User: The target is a CHAT domain-containing protein from Bacteroidota, possibly just one domain of it: MAVKNTKTNYGVYIIESLRSNDFADGENLSAILELCKIDSIYSWADTIADFKRLIMDFKTSQFRYLHLSCHASNTGITINGEELSNADLQVILHGGLENKRVFMSACKGGNRDIASRIISTCKVLSLIGTPIDLPFEKSVLFWPSFYHLMNEIDQNKMTRSDIKENLKKCVELFGVPINYFSRISNSSRQIRRLKIRPDKPMDNRKLLVKLGII

The binder is a nanobody, starting from: QVQLVESGGGLVQAGGSLKVSCAASGRPIRTLALAWFRQAPGKEREFVSGIRWAGFTAYADSVKGRFTISRDNTKNTVSLQMDSLKPEDTAVYYCAAAEIYIAGSWEPLNFPYWGQGTQVTVSS

Computed backbone of the complex, before any changes:
């Protein structure tokens, strides 16, 4: 085993679990981050046992940022076809995640139930995800762009104000709605939700009239 | 907990071709990052080629265009097709596996599982 680096790592720890014929969105992210010279770790969770082991590896690592790429719903996530409820996920994430941030690349992964569980009881600093079913073609553009913009501002830590600004840029550019959940204080079970939505686009018919096409 | 066994090494003329294979047991190879390393006498073990979950491949500059890594999830094997072989390719070839991929790093220290190696000798 290599000598452990004790410095905080501001790269992205990516855990992915999809079906064998799904596009490997998280591994694509890993390749793009590598091109951008942003530190990352990537692994595939084939079973719930794999997922637990990888989460423990993340907890004991110096990485601050966890990116989960999987199928999900308002009630839980799926690990290679096996359901983990939000309650089960809360148990798995308990302990060792204080001051770490979670990014959910999963359909409806930006929901209040999972956010309140992991922020309030697991003391995760933030959860960022979409409240909708997100197609892969948008996901593969959104997340690499977000991480790239964050790295351009500060190669180390992410601040709340920079996260908000860069989420707004990516939300507007790609039309992906985002919920940004954060912890209000160490002593409160209350969480803050910032809804980040694209400006309403001009109706296509109205645009065509404006341009004189119809 | 992962066992790796290489096969297919041997003696081949320069300019020839050879395929080495690695059979994995203990875990499905679809759950692993897989790599080939080689070690020539008196030299340190060096990266040759790697393959990741979605089929992303990497090659050392010295073998790019001549070697092709592939895997067969049904047979639980990873293979290295070596074409246009040179005497400089003479080495023991090792199969290695890891449960995680650390970006920008195909270092031997990042791979906890290793095979015993198979000798490839390229005669001039």

How does it sit?

Expert: All structures and outcomes here are computed predictions, untested by experiment. Numbering runs sequentially along each chain, without an antibody scheme.

In CDR3, Y101 and A103 form backbone hydrogen bonds with a target strand, at Y42 and S40, while I100 and I102 rest against its I41. CDR2 faces a target helix, where the binder's R52 makes salt bridges to E27 and E34. In CDR1, R30 pairs with the target's D46.

User: Take I to P at position 29 with F to R at position 56. Is predicted binding stronger or weaker?

Expert: Stronger, so this becomes the parent, the best design so far and the base for further swaps. In CDR1, P29 meets the target's D46, whereas I29 had no steady partner. In CDR2, R56 keeps phenylalanine's contact with target A31 but leaves E27. The binder's R30 trades its salt bridge for contact with target W44, and its R27 no longer sits near the target's like-charged R53. Neither swap can be credited alone.

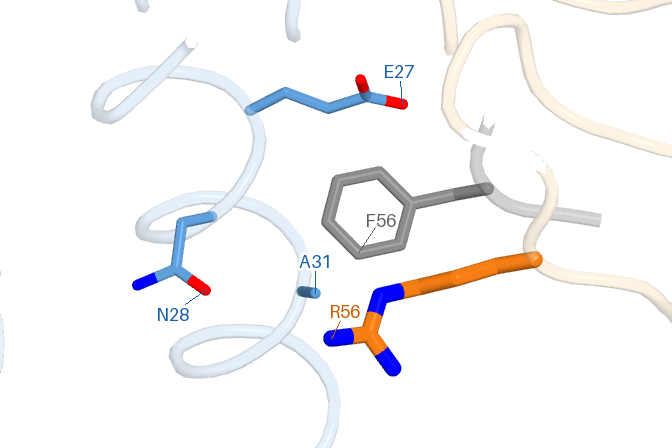
F to R at position 56 near target E27, N28 and A31, with the old side chain gray, the new one orange and target residues blue. Only one of the repeated predictions is pictured each time, with dashes for its possible hydrogen bonds; some don't hold up in repeat predictions, and the text doesn't count them.

User: Would L to P at position 32 strengthen the modelled grip?

Expert: Yes, it does, and P32 joins the parent. Leucine in this CDR1 position touches target Y42, S43 and W44, and proline only Y42. However, the binder's W53 and E99 gain backbone hydrogen bonds to target E27 and S43, though R52 loses its bridge to E34. Proline restricts the backbone, so it may hold the loop in a useful shape.

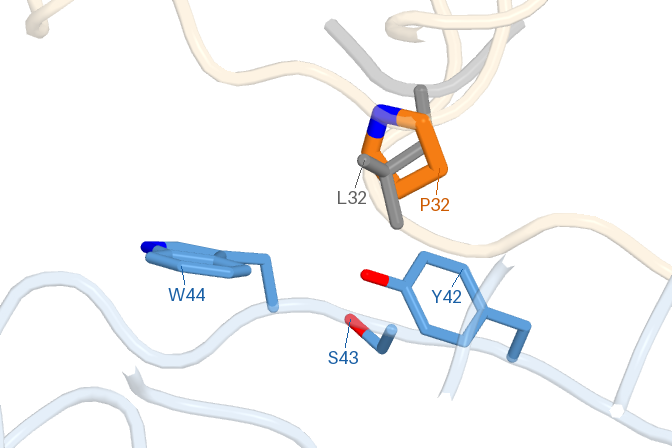
L to P at position 32, beside target Y42, S43 and W44.

User: Would you expect Y to W at position 101 to loosen the hold?

Expert: Yes, the predicted hold loosens, and Y101 stays. Tryptophan keeps the backbone pairing with target Y42 and leans against that residue, but loses the hydrogen bond to E34. Tyrosine's hydroxyl probably suits that carboxylate better than a bulkier ring does.

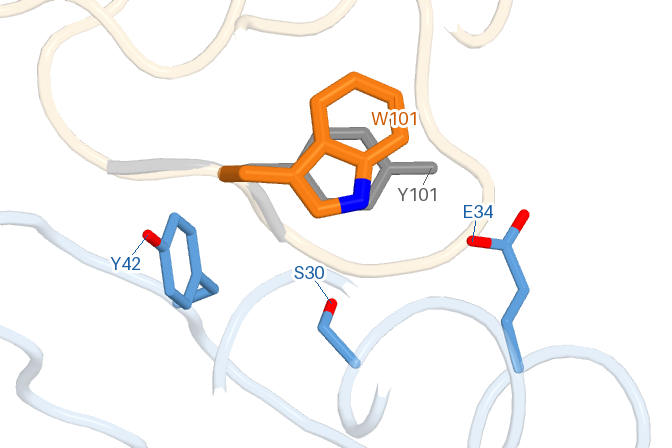
Y to W at position 101, with target S30, E34 and Y42.

User: True or false: N to Q at position 110 changes predicted binding very little.

Expert: True, and the parent stands. Neither amide at this CDR3 position makes steady contact with the target. The binder's E99 loses its backbone hydrogen bond to target S43, apparently at little cost.

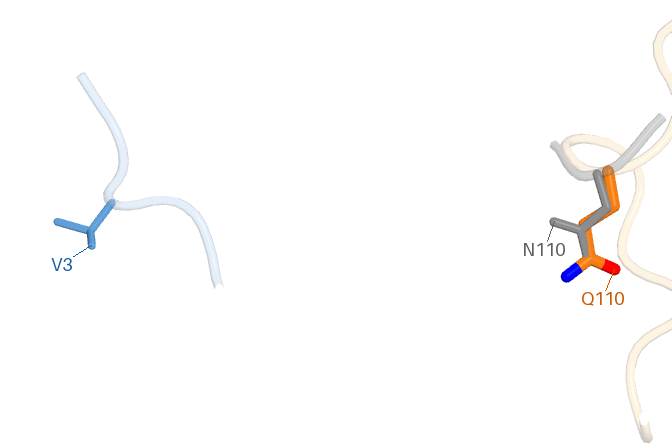
N to Q at position 110, with target V3.

User: With P to L at position 32 and W to G at position 53, is the modelled binder stronger or weaker?

Expert: Much weaker, so both are dropped. L32 loses proline's contact with target Y42. G53 only grazes target E27 and Y42, without the backbone hydrogen bond to E27, and the binder's Y101 lets go of E34. Trading a rigid residue and a large ring for more flexible ones may unsettle both loops.

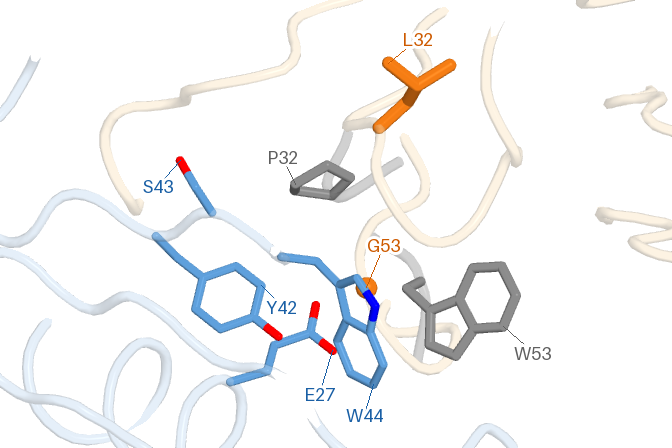
P to L at position 32 and W to G at position 53, with target E27, Y42, S43 and W44.

User: Would Y to T at position 101 plus A to L at position 103 strengthen the grip?

Expert: No, the predicted grip is far weaker, and the parent is kept. The variant has no reliable placement, so its contacts are unknown. Both original residues pair with the target strand and contact E34. Threonine may be too short to reach that glutamate, or leucine too large for alanine's space.

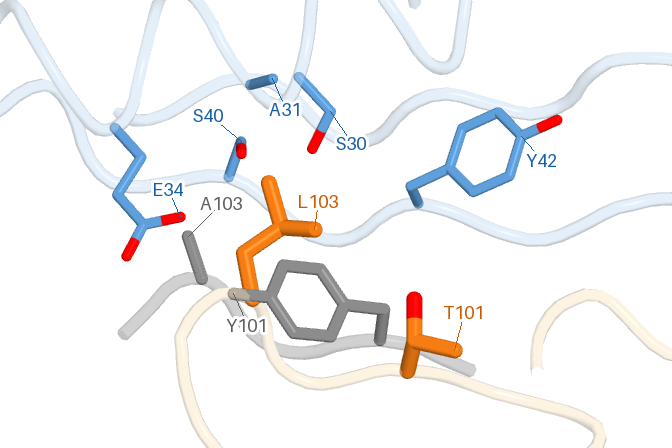
Y to T at position 101 and A to L at position 103, with target S30, A31, E34, S40 and Y42.

User: Should R to G at position 30 loosen the hold?

Expert: Yes, it loosens in the prediction, so R30 remains. Arginine lies against the target's W44, while glycine only brushes W44 and D46. Contacts gained elsewhere, including the binder's R52 bridging to target E34, do not compensate. A long, cationic side chain plausibly suits that aromatic ring.

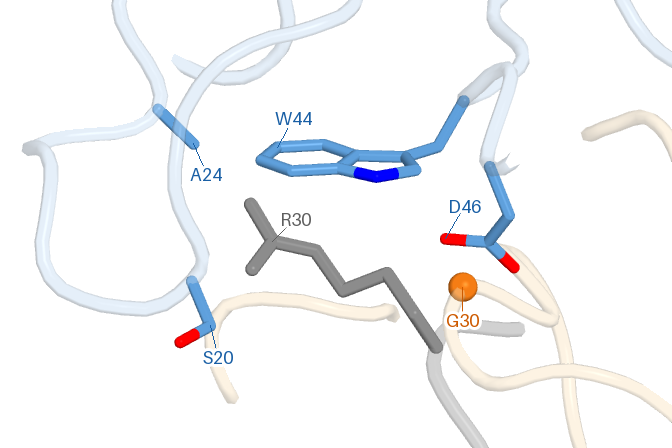
R to G at position 30, with target S20, A24, W44 and D46.

User: True or false: R to Y at position 30 with N to V at position 110 hardly changes predicted binding.

Expert: False; it deteriorates sharply, and neither is kept. Y30 touches target W44 and adds S20, while V110, like asparagine, has no steady partner. These contacts do not explain the drop. Losing arginine's charge could matter, as could valine's effect on CDR3 shape.

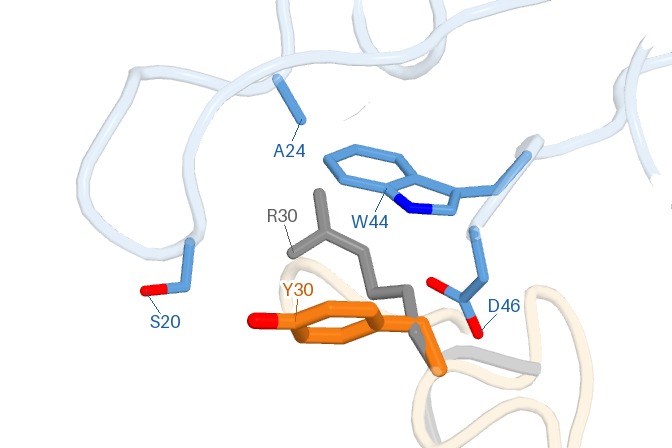
R to Y at position 30, with target S20, A24, W44 and D46.

User: Do R to K at position 56 and I to F at position 102 give a stronger or weaker binder?

Expert: Weaker, by prediction, leaving the parent as it is. K56 only skims target A31 and E34, where arginine rests on A31. F102 keeps isoleucine's contact with target I41, but the binder's I100 loses its own. The larger ring may displace that neighbour, though lysine could equally be responsible.

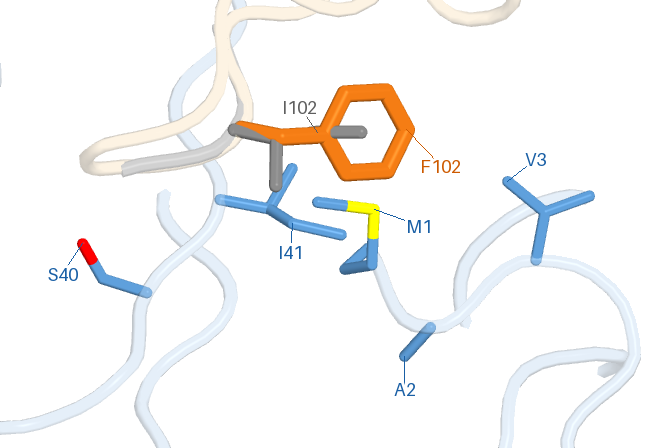
I to F at position 102, with target M1, A2, V3, S40 and I41.

User: Would P to S at position 32 strengthen the grip?

Expert: No, the computed grip weakens greatly, and P32 stays. Serine still touches target Y42, so contacts offer no explanation. With both leucine and serine faring worse than proline, backbone rigidity is the likelier reason.

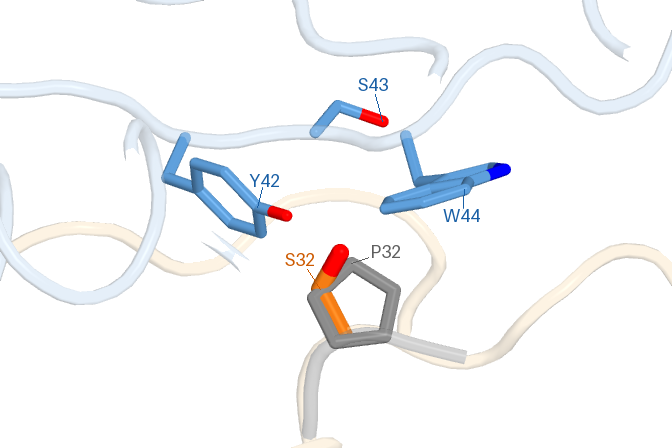
P to S at position 32, with target Y42, S43 and W44.

User: Would you expect I to P at position 100 with N to D at position 110 to loosen the hold?

Expert: Yes, severely in the prediction, so both are discarded. No dependable binding arrangement emerges. In the parent, I100 lies against target I41 and S43, just before Y101 pairs with the strand, and proline could distort that stretch. D110 also adds negative charge near an acidic site, so the cause is unresolved.

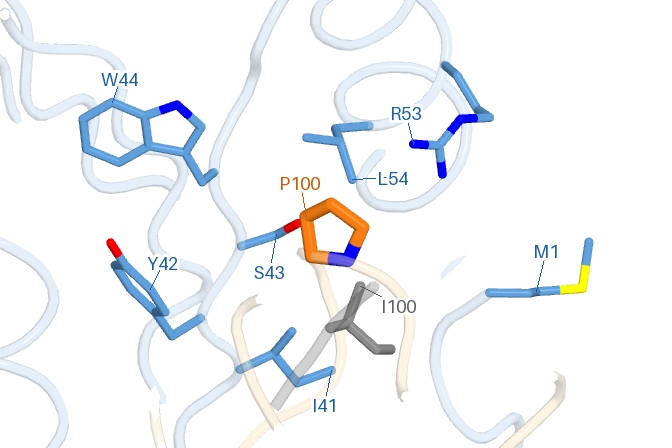
I to P at position 100, overlaid on the parent's pose, with target M1, I41, Y42, S43, W44, R53 and L54.

User: True or false: R to F at position 52 with I to Q at position 100 leaves predicted binding much the same.

Expert: False; it improves, and both enter the parent. Q100 keeps the contact with target I41, reaches L54, and hydrogen bonds to Y13, S43 and D57. Its amide appears to satisfy polar groups that isoleucine cannot. In CDR2, F52 gives up arginine's bonds to target E27 and S30 and scarcely meets E27, while the binder's R56 gains a salt bridge to E34. Glutamine is the tempting explanation, but it is not tested alone.

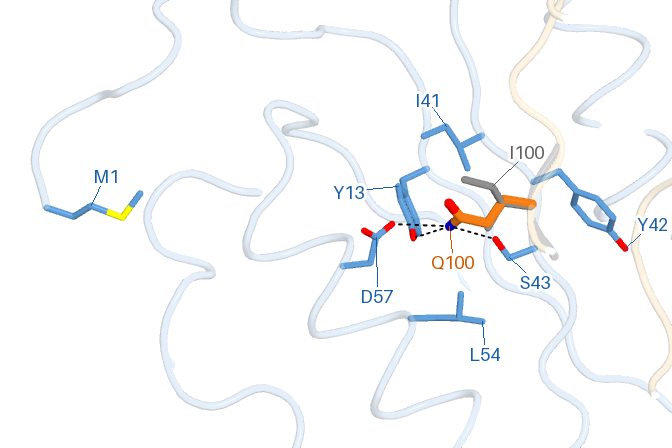
I to Q at position 100, with target M1, Y13, I41, Y42, S43, L54 and D57.

User: With P to L at position 32 and G to S at position 104, is binding stronger or weaker?

Expert: Far weaker in the model, and neither carries forward. L32 loses proline's contacts with target Y42 and S43, and the binder's R30 loses a backbone hydrogen bond to D46. S104 preserves glycine's backbone bond to target E34. This fits the preference for proline, without clearing serine.

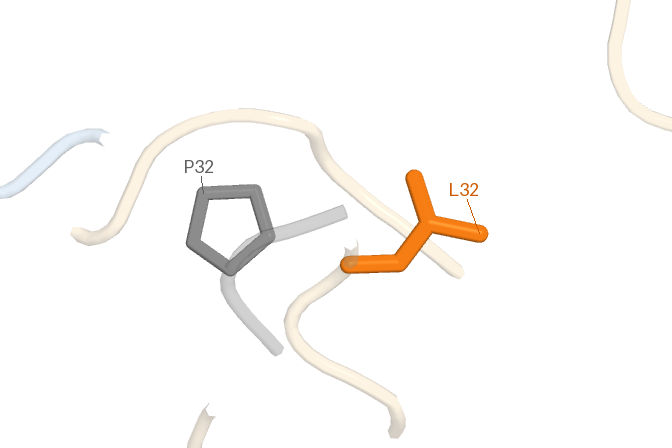
P to L at position 32, with the old binder laid onto the new pose and no target residue close enough to draw.

User: Would W to K at position 53 and Q to E at position 100 strengthen the grip?

Expert: No, predicted binding falls steeply, and the parent holds. The variant finds no trustworthy pose. Glutamate lacks glutamine's hydrogen-bond donor and would face the target's negatively charged D57. Lysine removes the ring from a residue whose backbone bonds to target E27. Either could be costly.

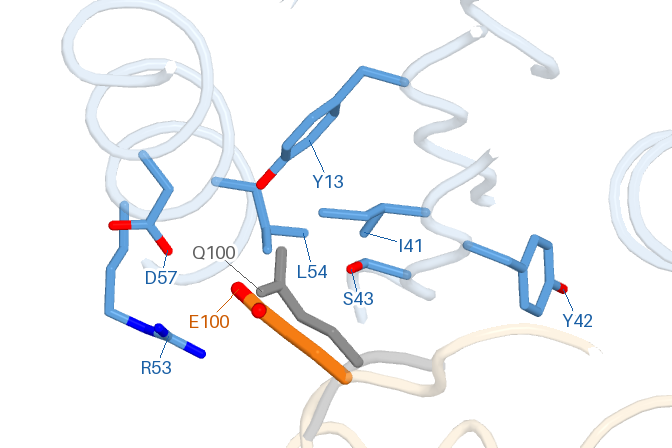
Q to E at position 100, with target Y13, I41, Y42, S43, R53, L54 and D57.

User: Would G to L at position 55 with R to Y at position 56 loosen the hold?

Expert: Yes, the predicted hold is much looser, and both are set aside. Y56 touches and hydrogen bonds to target E34, replacing the salt bridge. L55, like glycine, has no steady partner, yet the binder's W53 and A54 lose their backbone bonds to target E27. Glycine may permit a CDR2 turn that leucine resists, though the lost charge could also matter.

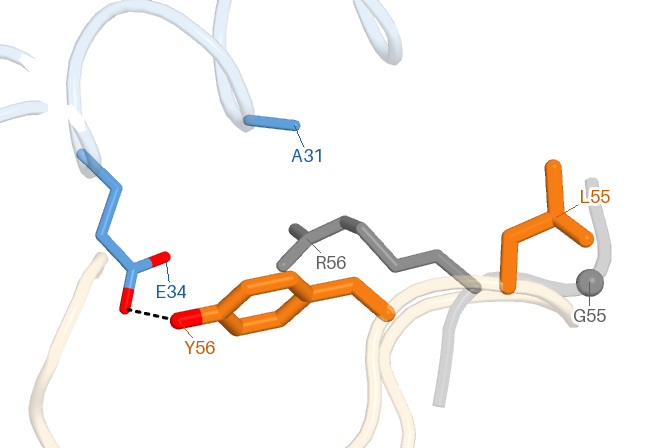
G to L at position 55 and R to Y at position 56, with target A31 and E34.

User: Which design comes out best?

Expert: The parent carrying P29, P32, F52, R56 and Q100, which has a confidently modelled interface and is predicted to bind far better than the start: QVQLVESGGGLVQAGGSLKVSCAASGRPPRTPALAWFRQAPGKEREFVSGIFWAGRTAYADSVKGRFTISRDNTKNTVSLQMDSLKPEDTAVYYCAAAEQYIAGSWEPLNFPYWGQGTQVTVSS

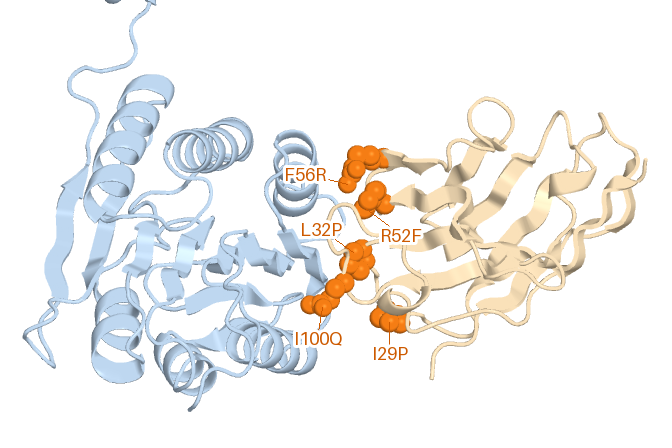
The whole final complex, with the target pale blue, the binder pale orange and side chains that differ from the start as orange spheres.

User: What does this target want from a binder?

Expert: The predictions favor backbone pairing with the target strand at S40 and Y42, supplied by the binder's A103 and Y101, with tyrosine also bonding to target E34. Beside them, they favor aliphatic I102 against target I41, and a neutral amide at binder position 100 reaching Y13, S43 and D57.

Along the acidic helix, the best design offers R56 to target E34 and the backbone of W53 and A54 to E27. In CDR1, the predictions favor rigid P32 over target Y42 and arginine at position 30 against W44.

The clearest things to avoid are serine or leucine at binder position 32, glycine at 30 and tryptophan at 101. Proline or glutamate at 100, bulk at 55 or 103, and removing W53 also look unfavorable, although that evidence comes only from paired swaps.